Substitutions in a minibinder against the Clp protease proteolytic subunit

A phenylalanine on one of the target's helices, close to an exposed strand, was the landmark of this site. The target was the ATP-dependent Clp protease proteolytic subunit from Thermodesulfobacteriota, and its partner was an 80-residue minibinder.

Target sequence: MPHEPVGRNVMGFEPHRVLFENRVLFLFGEIDEAMAALVIPSLLVMDSLDCQPIRLFINSPGGTLDAGLAIYDTMHMIRAPVHTICIGKAASMGAWLLAAGTPGCRVASENARIMIHQGSTVLSGKYQEVMATAAEFDRMHHRMVNILSRHTRRNPTEIETILQTDCWLTSHQALEFGIVDRIAQAVERPPEGGRIP

Starting binder: GLVRVRVRDDKYEKEVIAELPKEDGDVTAVAIPYFSKGKNYFVIVVVELIDGKYYIKIIIIAEDGSTDVPFEVIVEFIDN

Backbone model:
């Protein structure tokens, strides 16, 4: 590798690198192609280095089905367990990814808000293209129902009914529904100088 | 202009608002997965602009191929 000189002096603490080395990932924000491009390689690299659990923190309004399903598939292709933790909000595709964590290891913070829905779509273009895209949307709807059914252990008919409207759940309701396995408790620590930089 | 599509039975209503097509020959469609009376349906409302006039086509596909439709599809043009 005789390409780039190593001459840049890097000083200081880099919190993102430390969290990565400890197998912590943040899915904070919209689940789009940019998010998938960060999360997926991180999952793959962490899995190649170690089979210990990866902790995926989620605070997301949702996003595209393609980006979300790409992350979902990666979580289930790797050997390492993926522990999912909702802090703040897990809505739409974010709720699916929360539920898709390793069984027994899916967590919501006490004040988390979880939302599930399957919306409708608007399509534009030439008639044949619109009809083909509508057919694909229908297949994806059924796939999403089946995914949530599997991870909550609720039958697809029940899921179909619930998804007719936006369904907002408290963390306790998400536990009862089967999206998470535990609710995180706040742990108060005595103050002692030194805090995170 | 806008189009409002509502799909409803005695329990649930879904509503979608979309922009009407702007160019002759263009199509706007609203696709709504809808569960009613124990069956899955897929409701497609197609709005086409032909010679300055809008034409509406409603396509309803039941999971079992039946023609019984136990819900209402309401299509309204609304002003901006």
């Amino acid at each position: 590798m005789p390409h780039e000189p190593v001459g840049r002096n890097v000083m200081g603490f880099e919190p993102h690198r430390v969290l990565f080395e400890n197998r912590v990932l943040f899915l904070f924000g919209e689940i789009d192609e940019a998010m998938a491009a960060l999360v997926i390689p991180s999952l793959l690299v962490m899995d190649s280095l170690d089979c210990q659990p990866i902790r995926l923190f989620i605070n997301s309004p949702g996003g595209t089905l393609d980006a979300g399903l790409a992350i979902y598939d990666t979580m289930h292709m790797i050997r390492a367990p993926v522990h999912t933790i909702c802090i703040g909000k897990a809505a739409s595709m974010g709720a699916w990814l929360l539920a898709a964590g390793t069984p027994g290891c899916r967590v919501a913070s006490e004040n988390a808000r979880i939302m599930i829905h399957q919306g409708s779509t608007v399509l534009s273009g030439k008639y044949q293209e619109v009809m083909a895209t509508a057919a694909e949307f229908d297949r994806m709807h059924h796939r999403m129902v089946n995914i949530l059914s599997r991870h909550t252990r609720r039958n697809p008919t029940e899921i179909e009914t619930i998804l007719q409207t936006d369904c907002w759940l408290t963390s306790h309701q998400a536990l009862e529904f089967g999206i998470v396995d535990r609710i995180a408790q706040a742990v108060e620590r005595p103050p002692e100088g030194g805090r995170i930089p | 202009g806008l189009v409002r599509v509502r799909v409803r039975d005695d329990k649930y209503e879904k509503e979608v608002i979309a922009e009407l097509p702007k160019e002759d020959g263009d199509v706007t469609a609203v696709a709504i997965p809808y569960f009613s009376k124990g069956k899955n349906y897929f409701v497609i409302v197609v709005v086409e602009l032909i010679d300055g006039k809008y034409y509406i086509k409603i396509i309803i596909i039941a999971e079992d191929g039946s023609t019984d439709v136990p819900f209402e599809v309401i299509v309204e043009f609304i002003d901006n």

All structures and outcomes here were computed, and none was checked by experiment. Residues numbered above 100 belong to the target, and the rest to the binder.

At the start, the binder's third strand paired with the target's strand through backbone hydrogen bonds from V27, A29 and A31 to G125, L123 and T121. Binder P33 and F42 met that phenylalanine, F137, while F35 lay against the helix bearing T157, E160 and T161. Each trial began from the best design so far, the baseline.

I read the first trial, V30H, as a large loss for predicted binding. V30, in the pairing strand, had only grazed target T121, yet with histidine the binder could not be placed reliably. So slight a contact did not explain the result.

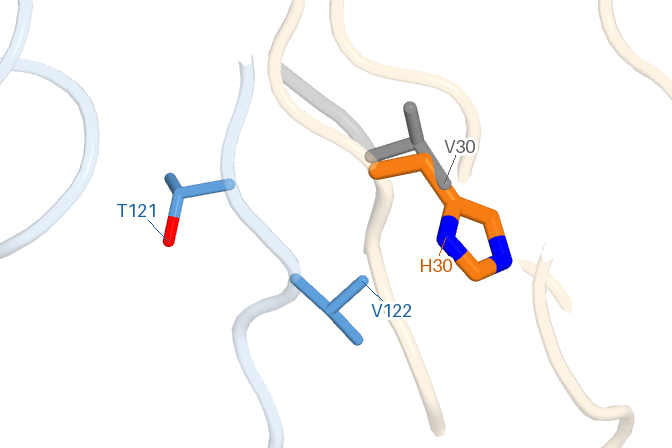
V30H beside target T121 and V122, with the old side chain gray, the new one orange and target residues blue. Throughout, dashed lines are the polar contacts of just the one model drawn; the text counts only contacts that most of the models share.

A29P strongly destabilized the modelled complex. Alanine had hydrogen-bonded to the backbone of target L123, and the variant had no dependable placement. Proline lacks an amide hydrogen and fits strands poorly, so it probably disrupted the pairing.

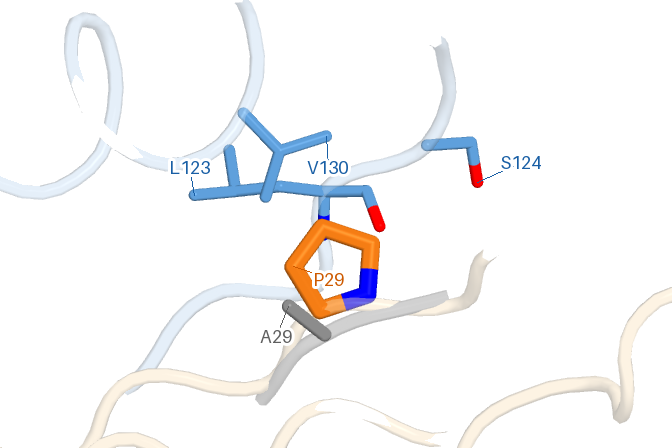
A29P, overlaid on the baseline pose, with target L123, S124 and V130.

With A29Q in place, predicted binding fell sharply. Glutamine could in principle have kept the backbone bond to L123, but no convincing complex emerged. I suspect a long polar side chain was unwelcome near the target's hydrophobic V130.

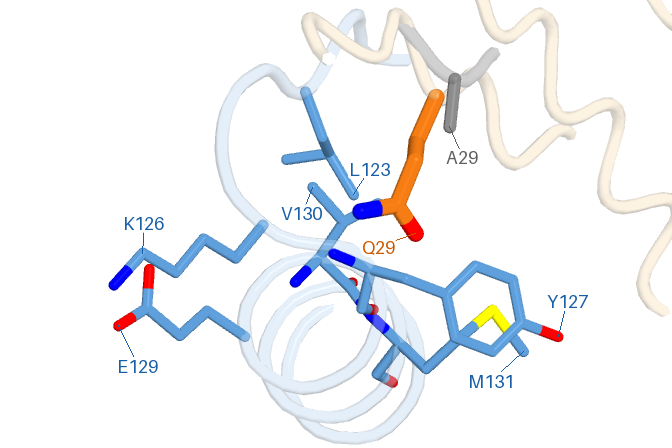
A29Q, overlaid on the baseline pose, with target L123, K126, Y127, E129, V130 and M131.

Y12D with F42T was a predicted loss for binding. In a binder loop, D12 kept target Q164 but lost T161. On the fourth strand, T42 hydrogen-bonded to D138 but gave up A134 and F137, and I44 left M131. New contacts at A31 and P33 apparently did not compensate, though neither substitution could be blamed alone.

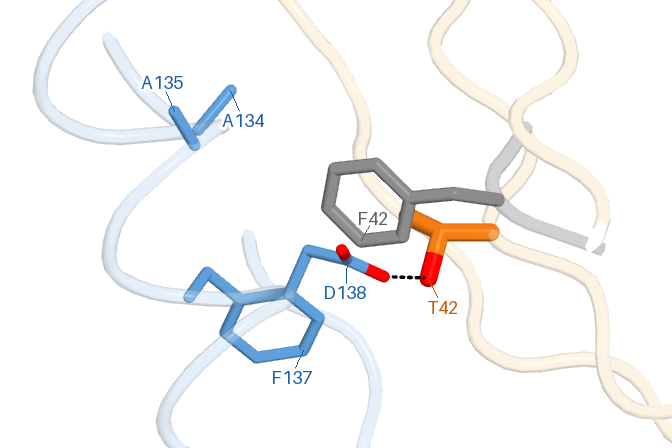
F42T with target A134, A135, F137 and D138.

T28S with F42I greatly destabilized the predicted complex. T28 had only brushed the target's strand, whereas F42 had covered A134, F137 and D138. Losing the ring was a plausible cause, but the variant's position was uncertain and the two effects were inseparable.

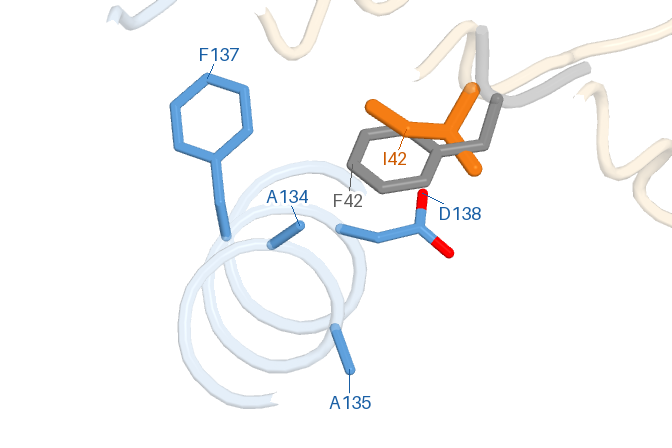
F42I with target A134, A135, F137 and D138.

With A29V in place, predicted binding rose, and this became the baseline. Valine kept the backbone bond to L123 and reached target V130, although binder Y12 lost T161 and I59 lost M131. A compact, nonpolar, strand-favoring residue seemed to suit this spot.

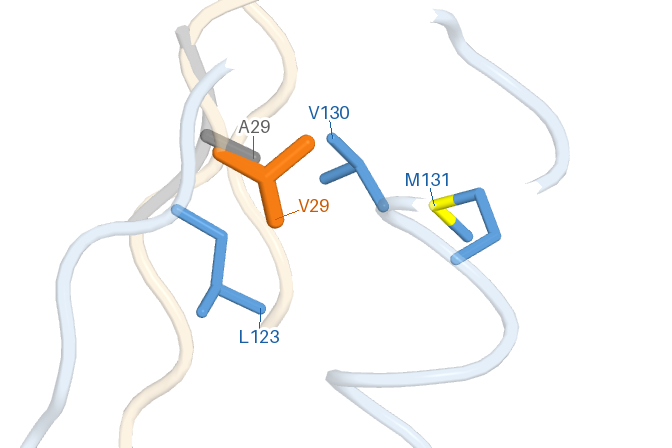
A29V with target L123, V130 and M131.

N40S was a gain for computed binding and was carried forward. On the fourth strand, asparagine had rested against target H142 and E160. Serine instead hydrogen-bonded to E160, and binder K14 gained a hydrogen bond to Q164. The short hydroxyl side chain probably met the glutamate at a better distance.

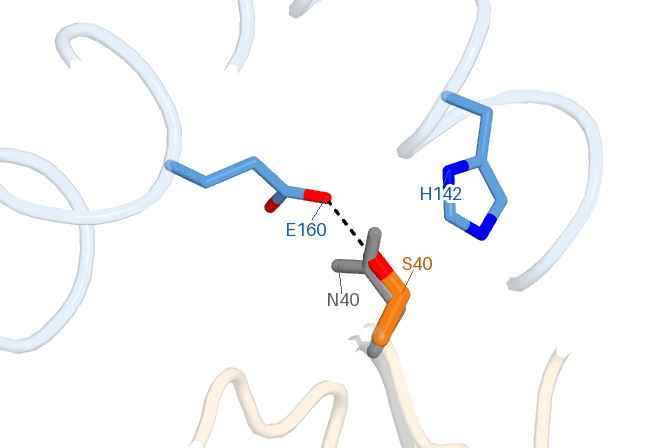
N40S with target H142 and E160.

F35L severely destabilized the modelled complex. Leucine preserved the backbone hydrogen bond to target Q164 and still touched E160, but exchanged T157 for T161. The broad aromatic ring presumably covered this helix in a way leucine could not.

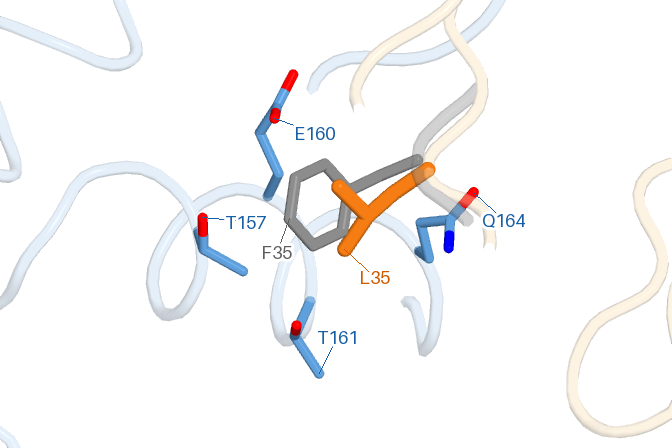
F35L with target T157, E160, T161 and Q164.

With V29A and Y34F in place, predicted binding rose, and both entered the baseline. The restored alanine held its bond to L123 but lost V130, while binder A31 gained target F137. F34, like the tyrosine, only skimmed Q164. Since valine had helped earlier, Y34F was a tempting explanation, but it was never tried alone and the contacts gave no clear answer.

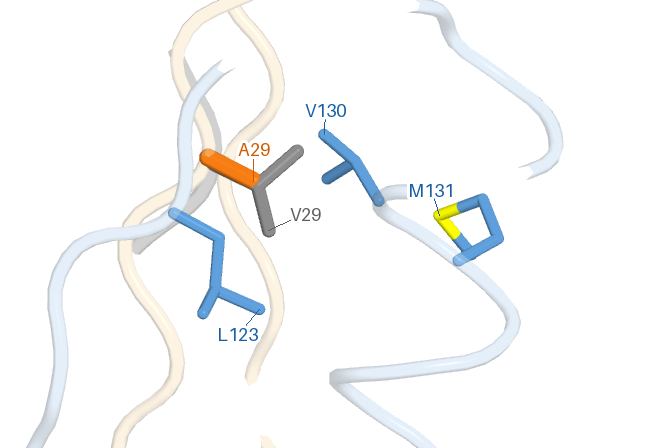
V29A with target L123, V130 and M131.

D26W amounted to a heavy loss for predicted binding. The aspartate, early in the pairing strand, had formed a salt bridge with target K126, and the tryptophan variant found no trustworthy docking. Either lost charge or added bulk could have mattered, and this trial could not distinguish them.

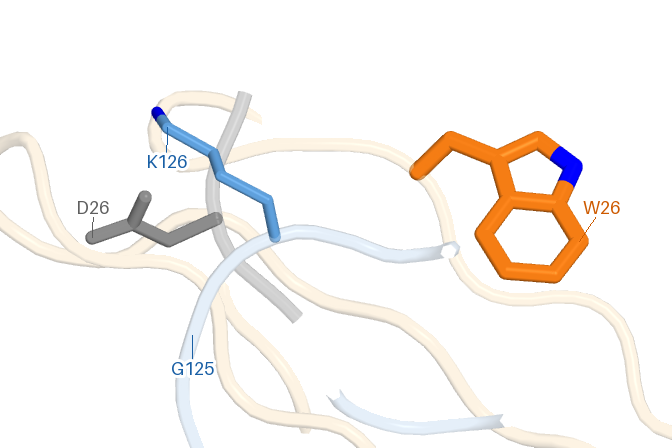
D26W, overlaid on the baseline pose, with target G125 and K126.

F42L left the complex's predicted stability about unchanged and was not kept. Leucine lost target A134 but stayed against F137 and D138, so a ring appeared dispensable. Threonine and isoleucine, which branch nearer the backbone, may have fitted less well, though both had come with second substitutions.

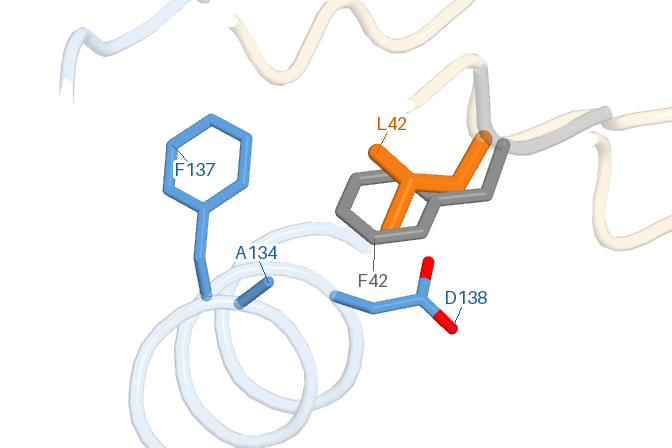
F42L with target A134, F137 and D138.

With A29D and F35L together, expected binding fell steeply. No reliable arrangement remained to compare with A29's bond to L123 or F35's hold on the helix. F35L had already been damaging alone, and a carboxylate near target V130 may have added to the cost.

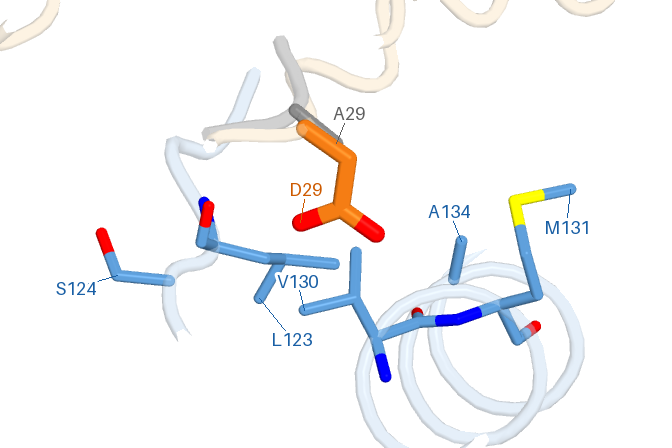
A29D, overlaid on the baseline pose, with target L123, S124, V130, M131 and A134.

As I saw it, Y12S was a non-event for predicted binding, and the baseline stood. Tyrosine had leaned on target Q164 and T165, whereas serine hydrogen-bonded to Q164. In this loop, a polar bond seemed a fair trade for the ring.

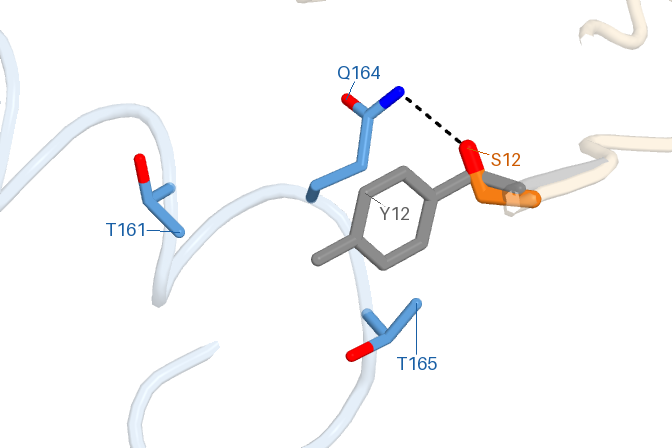
Y12S with target T161, Q164 and T165.

F34W with I44L left the modelled complex about as stable as before, and neither was adopted. W34 made fuller contact with target Q164, and L44, on the fourth strand, added A134 to its contact with M131. The extra contact brought no evident net benefit.

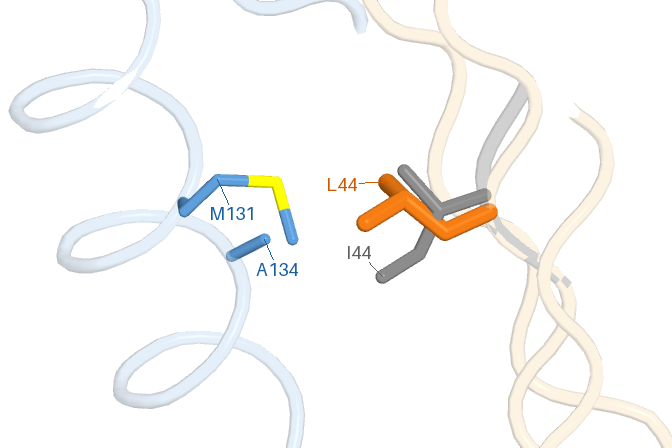
I44L with target M131 and A134.

With D26W and A31L in place, predicted binding dropped a long way. D26 had paired with K126, and A31 had bonded to T121 while touching F137, but the variant could not be positioned with confidence. D26W alone had done similar harm, so any crowding by leucine remained conjecture.

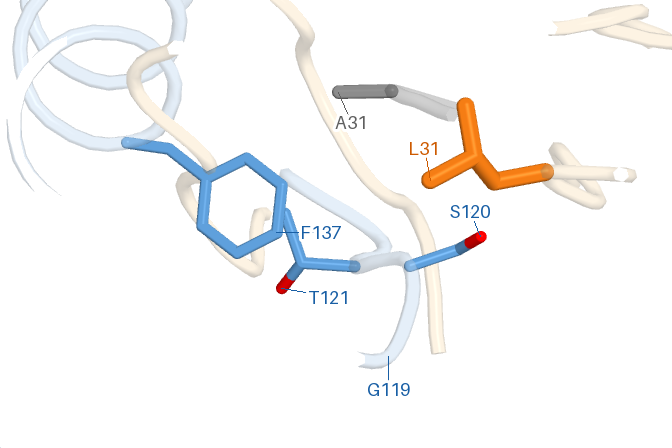
A31L, overlaid on the baseline pose, with target G119, S120, T121 and F137.

D26E made little difference to computed binding and was not retained. Glutamate kept the charge but lay against target G125 instead of bridging to K126, suggesting that the salt bridge contributed little.

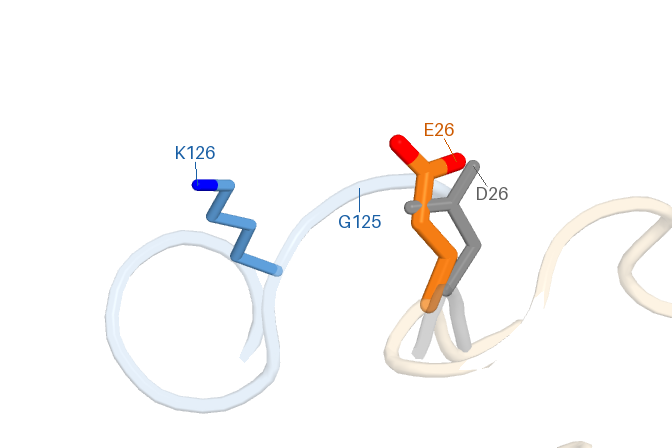
D26E with target G125 and K126.

P33Q destabilized the predicted complex. Glutamine retained proline's contacts with target F137 and H141, reached Q118 and hydrogen-bonded to D138, so the contacts did not account for the loss. Proline's rigid, nonpolar ring may have held this part of the third strand in a useful shape.

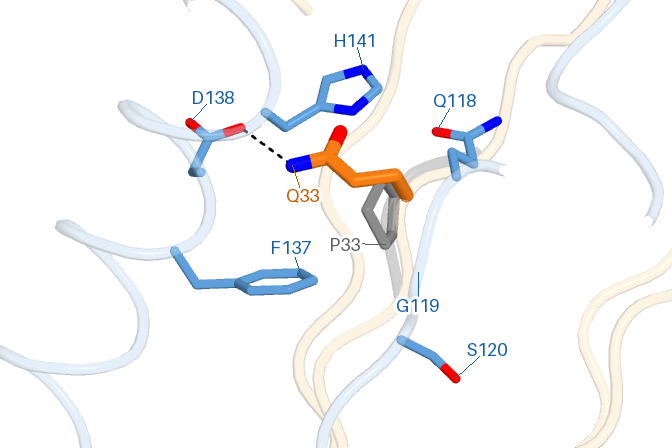
P33Q with target Q118, G119, S120, F137, D138 and H141.

With D26S in place, predicted binding stayed roughly level, and the baseline was unchanged. Serine gave up the bridge to target K126 and scarcely reached G125. The charge therefore looked optional, making bulk the likelier trouble with tryptophan.

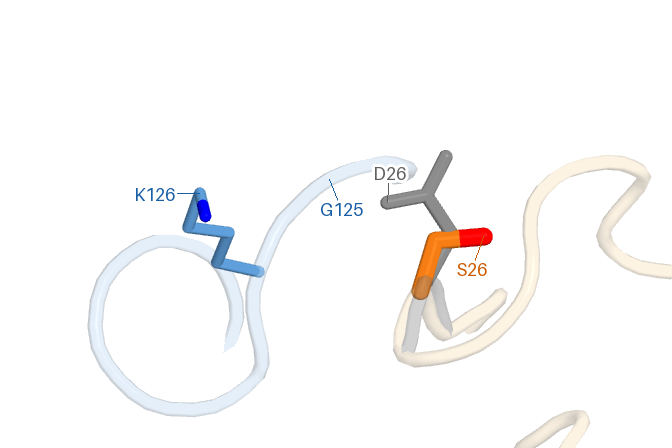
D26S with target G125 and K126.

The best design overall came from the ninth trial and differed from the start only by Y34F and N40S, since position 29 had returned to alanine. Its predicted binding was far better than the starting design's, and its interface was modelled with confidence.

Final binder: GLVRVRVRDDKYEKEVIAELPKEDGDVTAVAIPFFSKGKSYFVIVVVELIDGKYYIKIIIIAEDGSTDVPFEVIVEFIDN

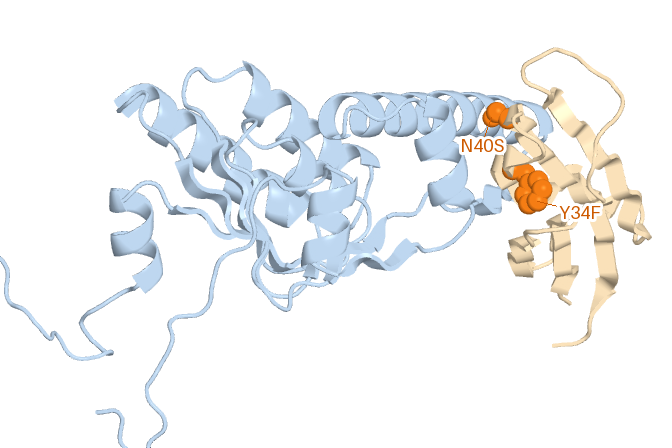
The whole final complex, with the target pale blue, the binder pale orange and the side chains changed by Y34F and N40S as orange spheres.

The predictions favored a binder that paired with target T121, L123 and G125 through the backbone of positions 31, 29 and 27, with alanine or valine at 29. Around target F137 they favored proline at 33 and phenylalanine or leucine at 42, with I44 and V46 covering target M131 and Y127. At the helix bearing E160, they preferred phenylalanine at 35 and a short hydrogen-bond donor, serine, at 40. Phenylalanine at 34 belonged to the best design without separate proof of its worth, and positions 12 and 26 each accepted serine. They argued against tryptophan at 26, proline or glutamine at 29, histidine at 30, glutamine at 33 and leucine at 35.